Designing a nanobody against a GP-PDE domain-containing protein

A phenylalanine on a target loop meets three aromatic side chains of the starting nanobody, a binder of 125 residues. The target is a GP-PDE domain-containing protein from Alphaproteobacteria.

Target sequence: MQPELPVVMGHRGAPSIAPENTLLGFTACFQAGARWTETDVCLIGDGTPVIFHDSTLDRCTDQSGSVADIDCADLPRINANQAFPEQGFQSIPTLRQALVHFEALGMGINLELKRHDHVAPEALVEAVGNVFKISDFPAGQLMLSSFDFDALRLAREAFPTATLAVIAENLDADVLDVAAELKASAVNLWWETLSFDQVRQARAKGLLVNIWTANQPEKVASMIEWGVTSLMSDCPQLFQAENPVV

Starting nanobody: QVQLVESGGGSVQAGGSLRLSCAASGRTSSIVAMAWFRQAPGKERENVAVISWSGSRTYYAESVKGRFTISRDNAKNTVYLQMNSLKPEDTAVYYCAALVVEDEGEPGDEFEFYWGQGTQVTVSS

Folding the sequences together gives this model.
Amino acid sequence: MQPELPVVMGHRGAPSIAPENTLLGFTACFQAGARWTETDVCLIGDGTPVIFHDSTLDRCTDQSGSVADIDCADLPRINANQAFPEQGFQSIPTLRQALVHFEALGMGINLELKRHDHVAPEALVEAVGNVFKISDFPAGQLMLSSFDFDALRLAREAFPTATLAVIAENLDADVLDVAAELKASAVNLWWETLSFDQVRQARAKGLLVNIWTANQPEKVASMIEWGVTSLMSDCPQLFQAENPVV
Amino acid sequence: QVQLVESGGGSVQAGGSLRLSCAASGRTSSIVAMAWFRQAPGKERENVAVISWSGSRTYYAESVKGRFTISRDNAKNTVYLQMNSLKPEDTAVYYCAALVVEDEGEPGDEFEFYWGQGTQVTVSS
């Protein structure tokens, strides 16, 4: 079944106004008018699932080195506010902390399963699944997505009725085959190479088409007309209903 | 890569107006949006307004809606913040910022945020 998705999702919250993948950033995304966010879950050194994109700490935090070298006990001393140091201390959220925050906001999530090289897909999906087993997060507000086909296959087994999306740079036969195999609801595609014919092709197979990362409304306006459902943006505040795409 | 130069700050009595300017230079073709932030003494820096680089879309923080207008001069690569009906709580250092995406034509998550030096706005009662 096709989920009811919004026109805009904040990419990692609203990184144009607050630190990416932080509780502050997700609040800023909500305050800017978005009701869904795309975000990343990966495992750190002790297998704790956290909301974080990179395999290293250097770009987003005051620390350096690999996420494989930190444990959950380290998180309170790592400041993930480097894009906006004047906005105060922001820890890397665990997945559990993030789900509590999203539920309190009533925010929907497109949760990307981000598998770094040191993590087996089984470990990632099991750890994520364990958090959801003890969470009351609404299934209708969750999409699981990934570039990683093995993680997606395991996610379908772990979440038999979940909304899944295949993330890809280009729509091709492998993407369509995996989407059909897993009964995915959507493909999440890079906007710059996407054509009308590709949107039509995916839609004819019953797939929603979403795009990333759309930061200039005028450049993606025609894609909404083609039948794209959602866009993921670093600037969700520029895609509000009162600021239509165009 | 991108340089931002702010001007137009100063002192004004409550109810008055000021216009801030931010001139962008360097690799301006990579800019996707421009923004104004402010930081009052003892407070965290907050977004005030955002404009898409084309100038076709704007966003305002709730505290300034109806009083502030962000705009862009295409010919000068300059962004303005027109501040009307100023209140003492608008007193802050105002920072211009540019959101830049460097990876043209390649898939990527990367953007960079460039800041101006800041300009002081003081609103006396």

Every structure and outcome here comes from comparing computed models, not from measurement. Numbering runs sequentially along each chain, without an antibody scheme. Each design is made from, and compared with, the best so far, called the template.

Q: Is L99F, in the binder's CDR3 loop, harmful or helpful?

A: Neither, apparently: predicted binding is about the same, and the template stays. Leucine only grazes the target's S16 and C235, whereas phenylalanine rests against both and reaches D234. Binder V32 loses its contact with target Q216, which may offset the gain.

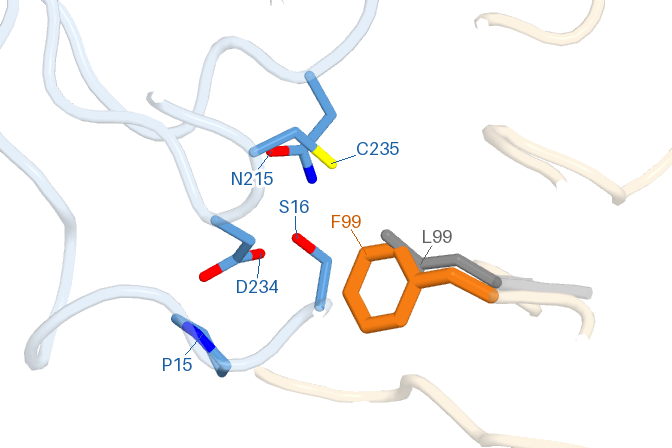
L99F beside target S16, D234 and C235, with the old side chain gray, the new one orange and target residues blue. Only one of the repeated predictions is pictured each time, with dashes for its possible hydrogen bonds; some don't hold up in repeat predictions, and the text doesn't count them.

Q: How would you characterise the binding outcome of R57G/Y59L, in CDR2?

A: Greatly impaired binding is predicted, and the pair is dropped. Binder R57 lay against target P217, N243, P244 and V245, hydrogen bonding to the backbone of N243 and P244, while binder Y59 met target A32 and Q237. The edited nanobody cannot be placed reliably, so its contacts are unknown, and neither edit can be blamed alone.

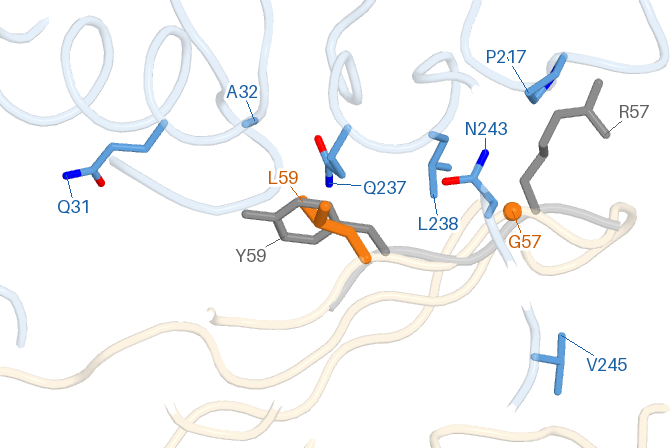
R57G/Y59L with target residues including A32, P217, Q237 and N243.

Q: Is V101G, in CDR3, an improvement over the template?

A: No, it is a predicted step backward. Valine brushes target N215, and glycine makes no lasting contact. So little is lost directly that added loop flexibility may be part of the cost.

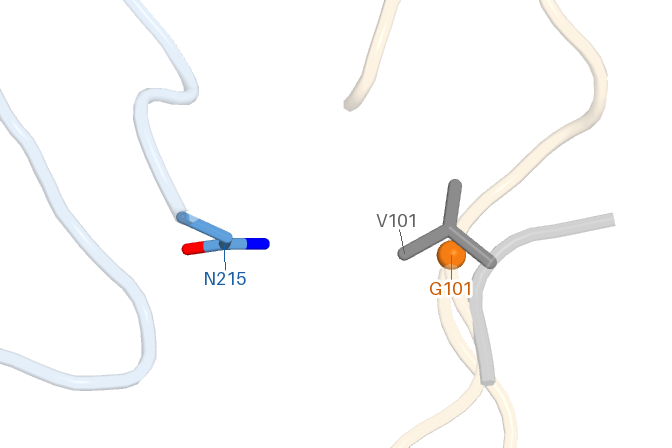
V101G near target N215.

Q: What binding outcome do you expect from P107T, in CDR3?

A: Likely impaired relative to the template. Proline sits against the target's E169, W190 and W212, while threonine holds none of them. Proline's rigid ring often stacks well on tryptophan, and a polar, branched side chain is probably a poor substitute.

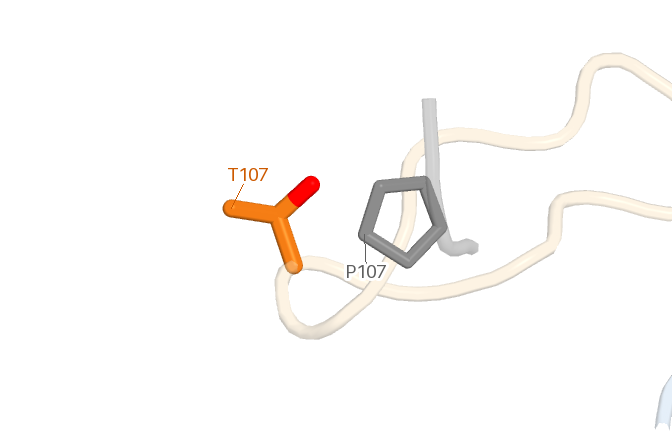
P107T, with the old binder laid onto the new pose.

Q: Does V101I harm or help?

A: It helps, according to the prediction, and this design becomes the template. Isoleucine is one carbon larger and turns a glancing touch on target N215 into real packing. Together with the glycine result, this suggests that the position rewards some bulk.

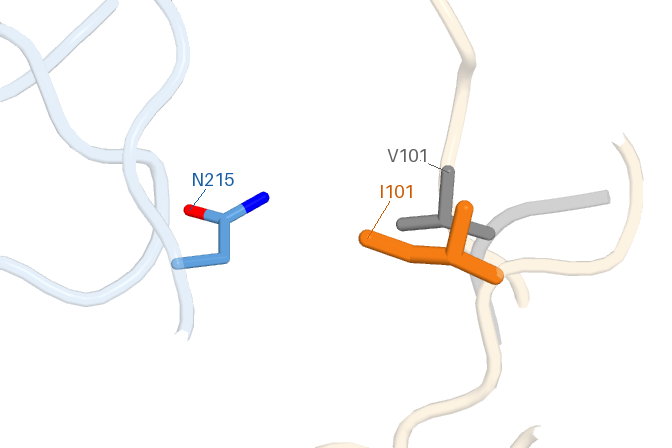
V101I near target N215.

Q: How would you describe binding after F111L, in CDR3?

A: Improved in the model, so the edit is carried forward. Phenylalanine contacted target P15, S16 and D234, and leucine keeps the last two. Target N215 meanwhile trades binder I101 for V32 in CDR1. The smaller side chain may let the loops settle differently, though the contacts do not clearly explain the gain.

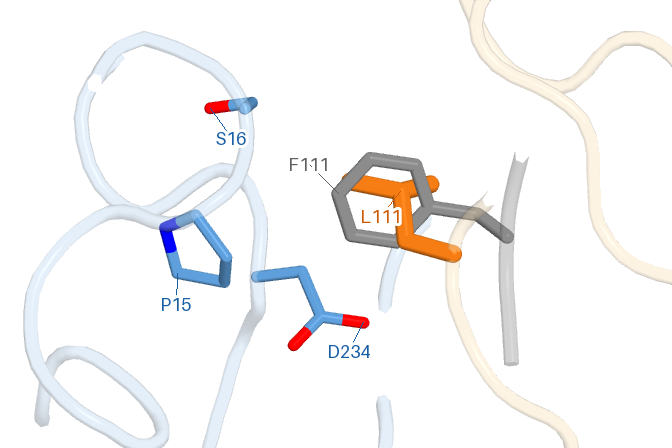
F111L with target P15, S16 and D234.

Q: Does the CDR3 pair L99F/P107R improve on the template?

A: No, it is a large step backward in predicted binding. Binder position 99 touches target S16 either way. Arginine at 107 forms a salt bridge with target E169 but gives up W190 and W212. Binder I101 regains target N215, while binder D109 comes close to target E192, another negative charge. Lost packing and repulsion are plausible causes, but this design cannot separate the edits.

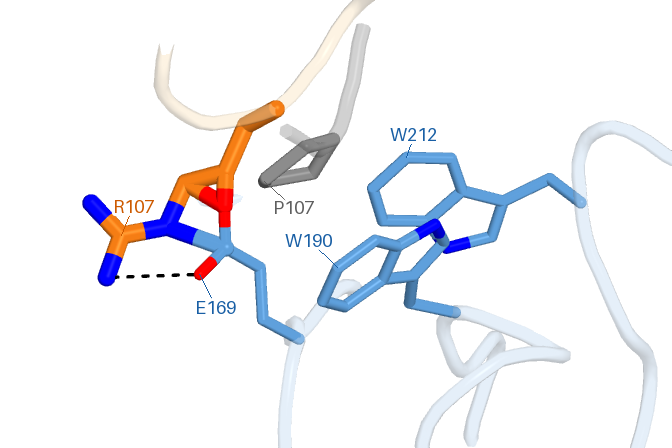
P107R with target E169, W190 and W212.

Q: What is the expected outcome of P107L relative to the template?

A: Binding is likely impaired. Leucine only skims target E169 and misses both tryptophans, so being hydrophobic seems insufficient here. Binder I101 regains target N215, but binder D109 again nears target E192. The binder also loses V32's contact with target N215, R45's salt bridge to target E86 and L111's contact with target D234, suggesting a wider shift.

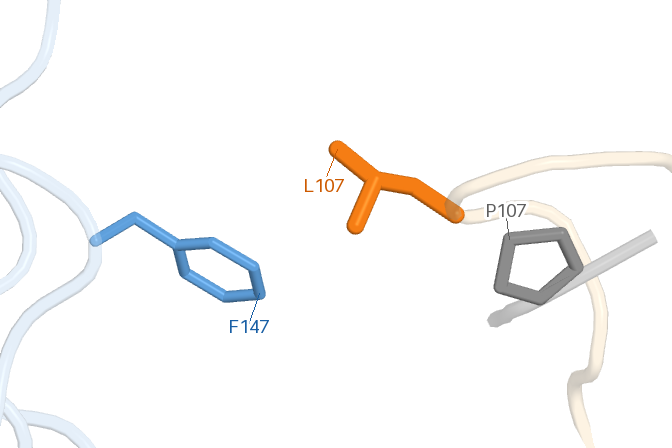
P107L near target F147, with the old binder laid onto the new pose.

Q: Is T58V/E106F, spanning CDR2 and CDR3, harmful or helpful?

A: Harmful, by prediction, and neither edit is kept. Binder T58 lightly touches target L238 and N243, and valine adds equally faint contacts with P244 and V245. Binder position 106 only grazes target W190, before and after. These contacts do not explain the loss.

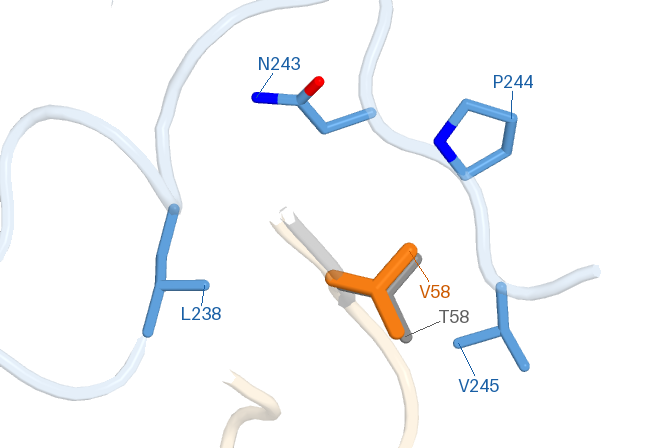
T58V with target L238, N243, P244 and V245.

Q: How would you characterise P107R on its own?

A: Impaired binding is predicted. Arginine lies against target F147 and E169 and forms a salt bridge with the latter, again leaving both tryptophans. Binder T58 gains a backbone hydrogen bond to target N243, while binder L111 loses target D234. The charge pair apparently cannot replace proline's fit. The larger drop with L99F/P107R suggests that L99F adds harm in that setting.

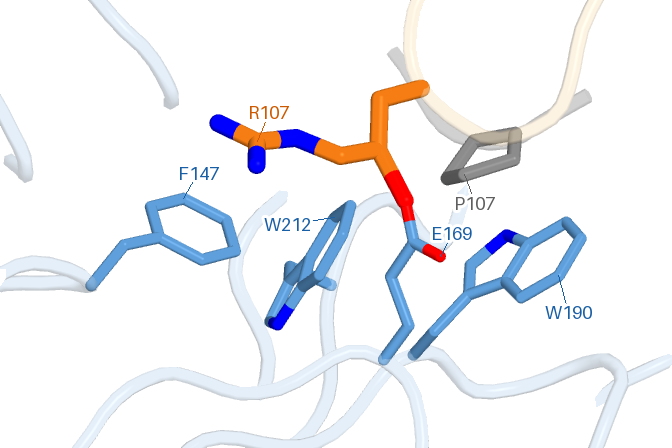
P107R with target F147, E169, W190 and W212.

Q: Is F113V, in CDR3, an improvement over the template?

A: Yes, a predicted improvement, and it joins the template. Phenylalanine met target S16 and F84, and valine retains only F84. Binder F37 and W115 also contact that ring in the starting model, so a smaller neighbour may ease crowding, although the contacts alone do not establish this.

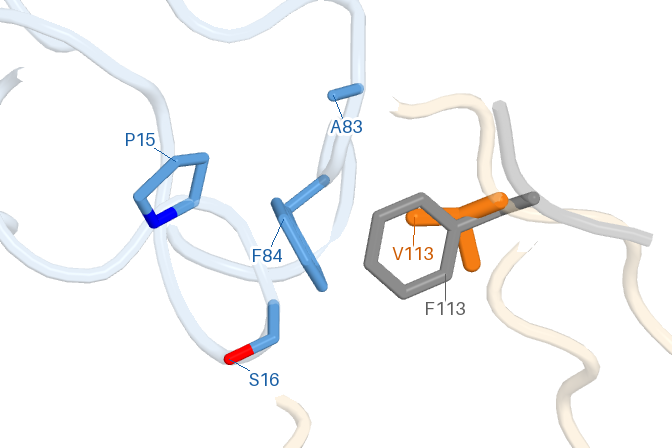
F113V with target P15, S16, A83 and F84.

Q: What do you expect from R57N, in CDR2?

A: Binding is likely comparable, so the template keeps arginine. Asparagine preserves the contact with target P217 but lacks the hydrogen bond that arginine now makes to the backbone of target L238. Binder V50 gains a contact with target Q237. A positive charge at 57 appears dispensable.

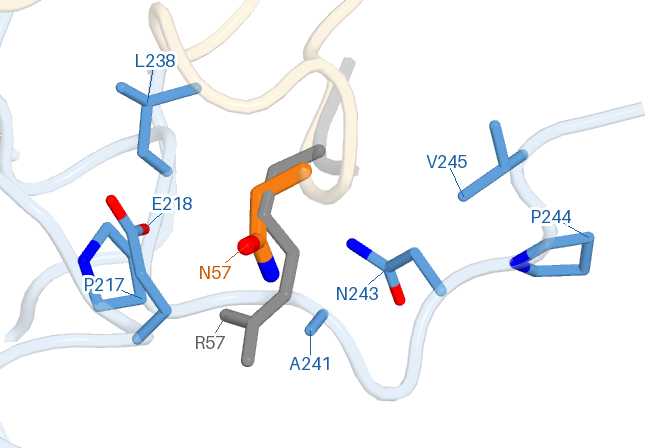
R57N with target residues including P217, L238 and N243.

Q: Does W53G/L99F, spanning CDR2 and CDR3, harm or help?

A: It helps predicted binding, and both edits are carried forward. Binder position 53 has no stable target contact as either tryptophan or glycine. Phenylalanine at 99 keeps target S16 and adds F84. Binder V113 gains target A83, while binder N47 loses target I17. The earlier F113V may have made room for the new ring, but neither edit is tested alone on this template, so the credit belongs to the pair.

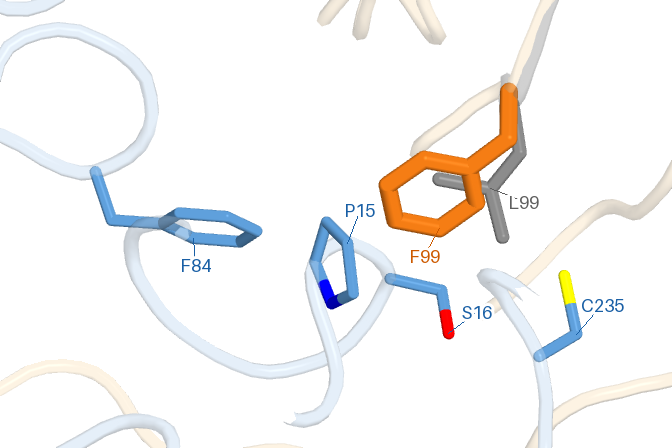
L99F with target P15, S16, F84 and C235.

Q: How would you describe binding after S56E, in CDR2?

A: Essentially unchanged in the model, and serine stays. Both side chains only brush target E218, perhaps too loosely for the added negative charge to matter.

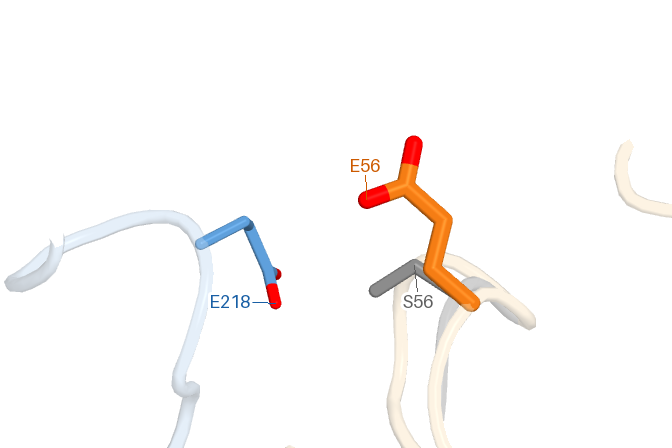
S56E near target E218.

The best design overall is W53G/L99F/V101I/F111L/F113V. Its predicted binding is far better than that of the start, and its interface is modelled with confidence.

Final nanobody: QVQLVESGGGSVQAGGSLRLSCAASGRTSSIVAMAWFRQAPGKERENVAVISGSGSRTYYAESVKGRFTISRDNAKNTVYLQMNSLKPEDTAVYYCAAFVIEDEGEPGDELEVYWGQGTQVTVSS

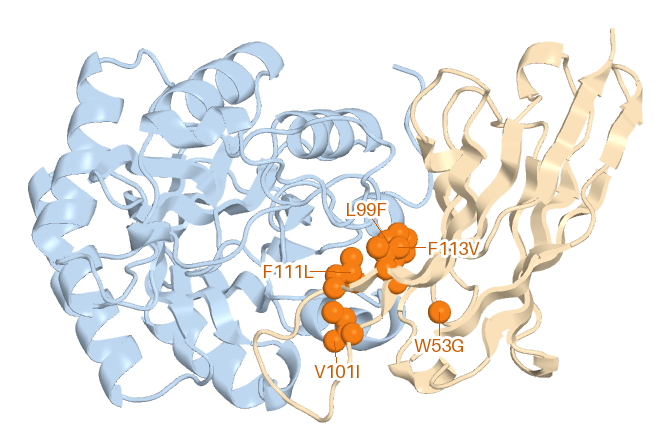
The final complex, with the target pale blue, the binder pale orange and side chains that differ from the start as orange spheres.

The predictions favor proline at binder position 107, against target E169, W190 and W212. Elsewhere in CDR3 they favor moderately sized aliphatic side chains: isoleucine at 101, although its direct contact does not persist, leucine at 111 against target P15, S16 and D234, and valine at 113 against target A83. Phenylalanine at 99 is favored only in company, here with binder G53 and those aliphatic residues, where it joins binder F37 and W115 around target F84.

Several unedited positions also carry the modelled interface, though their preferences are untested. Binder R45 forms a salt bridge with target E86, binder E110 pairs with target R12 and R59 despite nearby E20 and D54, and binder S54 hydrogen bonds to target E218. In CDR2, arginine or asparagine at 57 serves against target P217, with binder Y59 retained against target A32 and Q237. The predictions argue against glycine at 101, the pairs R57G/Y59L and T58V/E106F, and trading proline at 107 for threonine, leucine or arginine, even when the trade brings a salt bridge.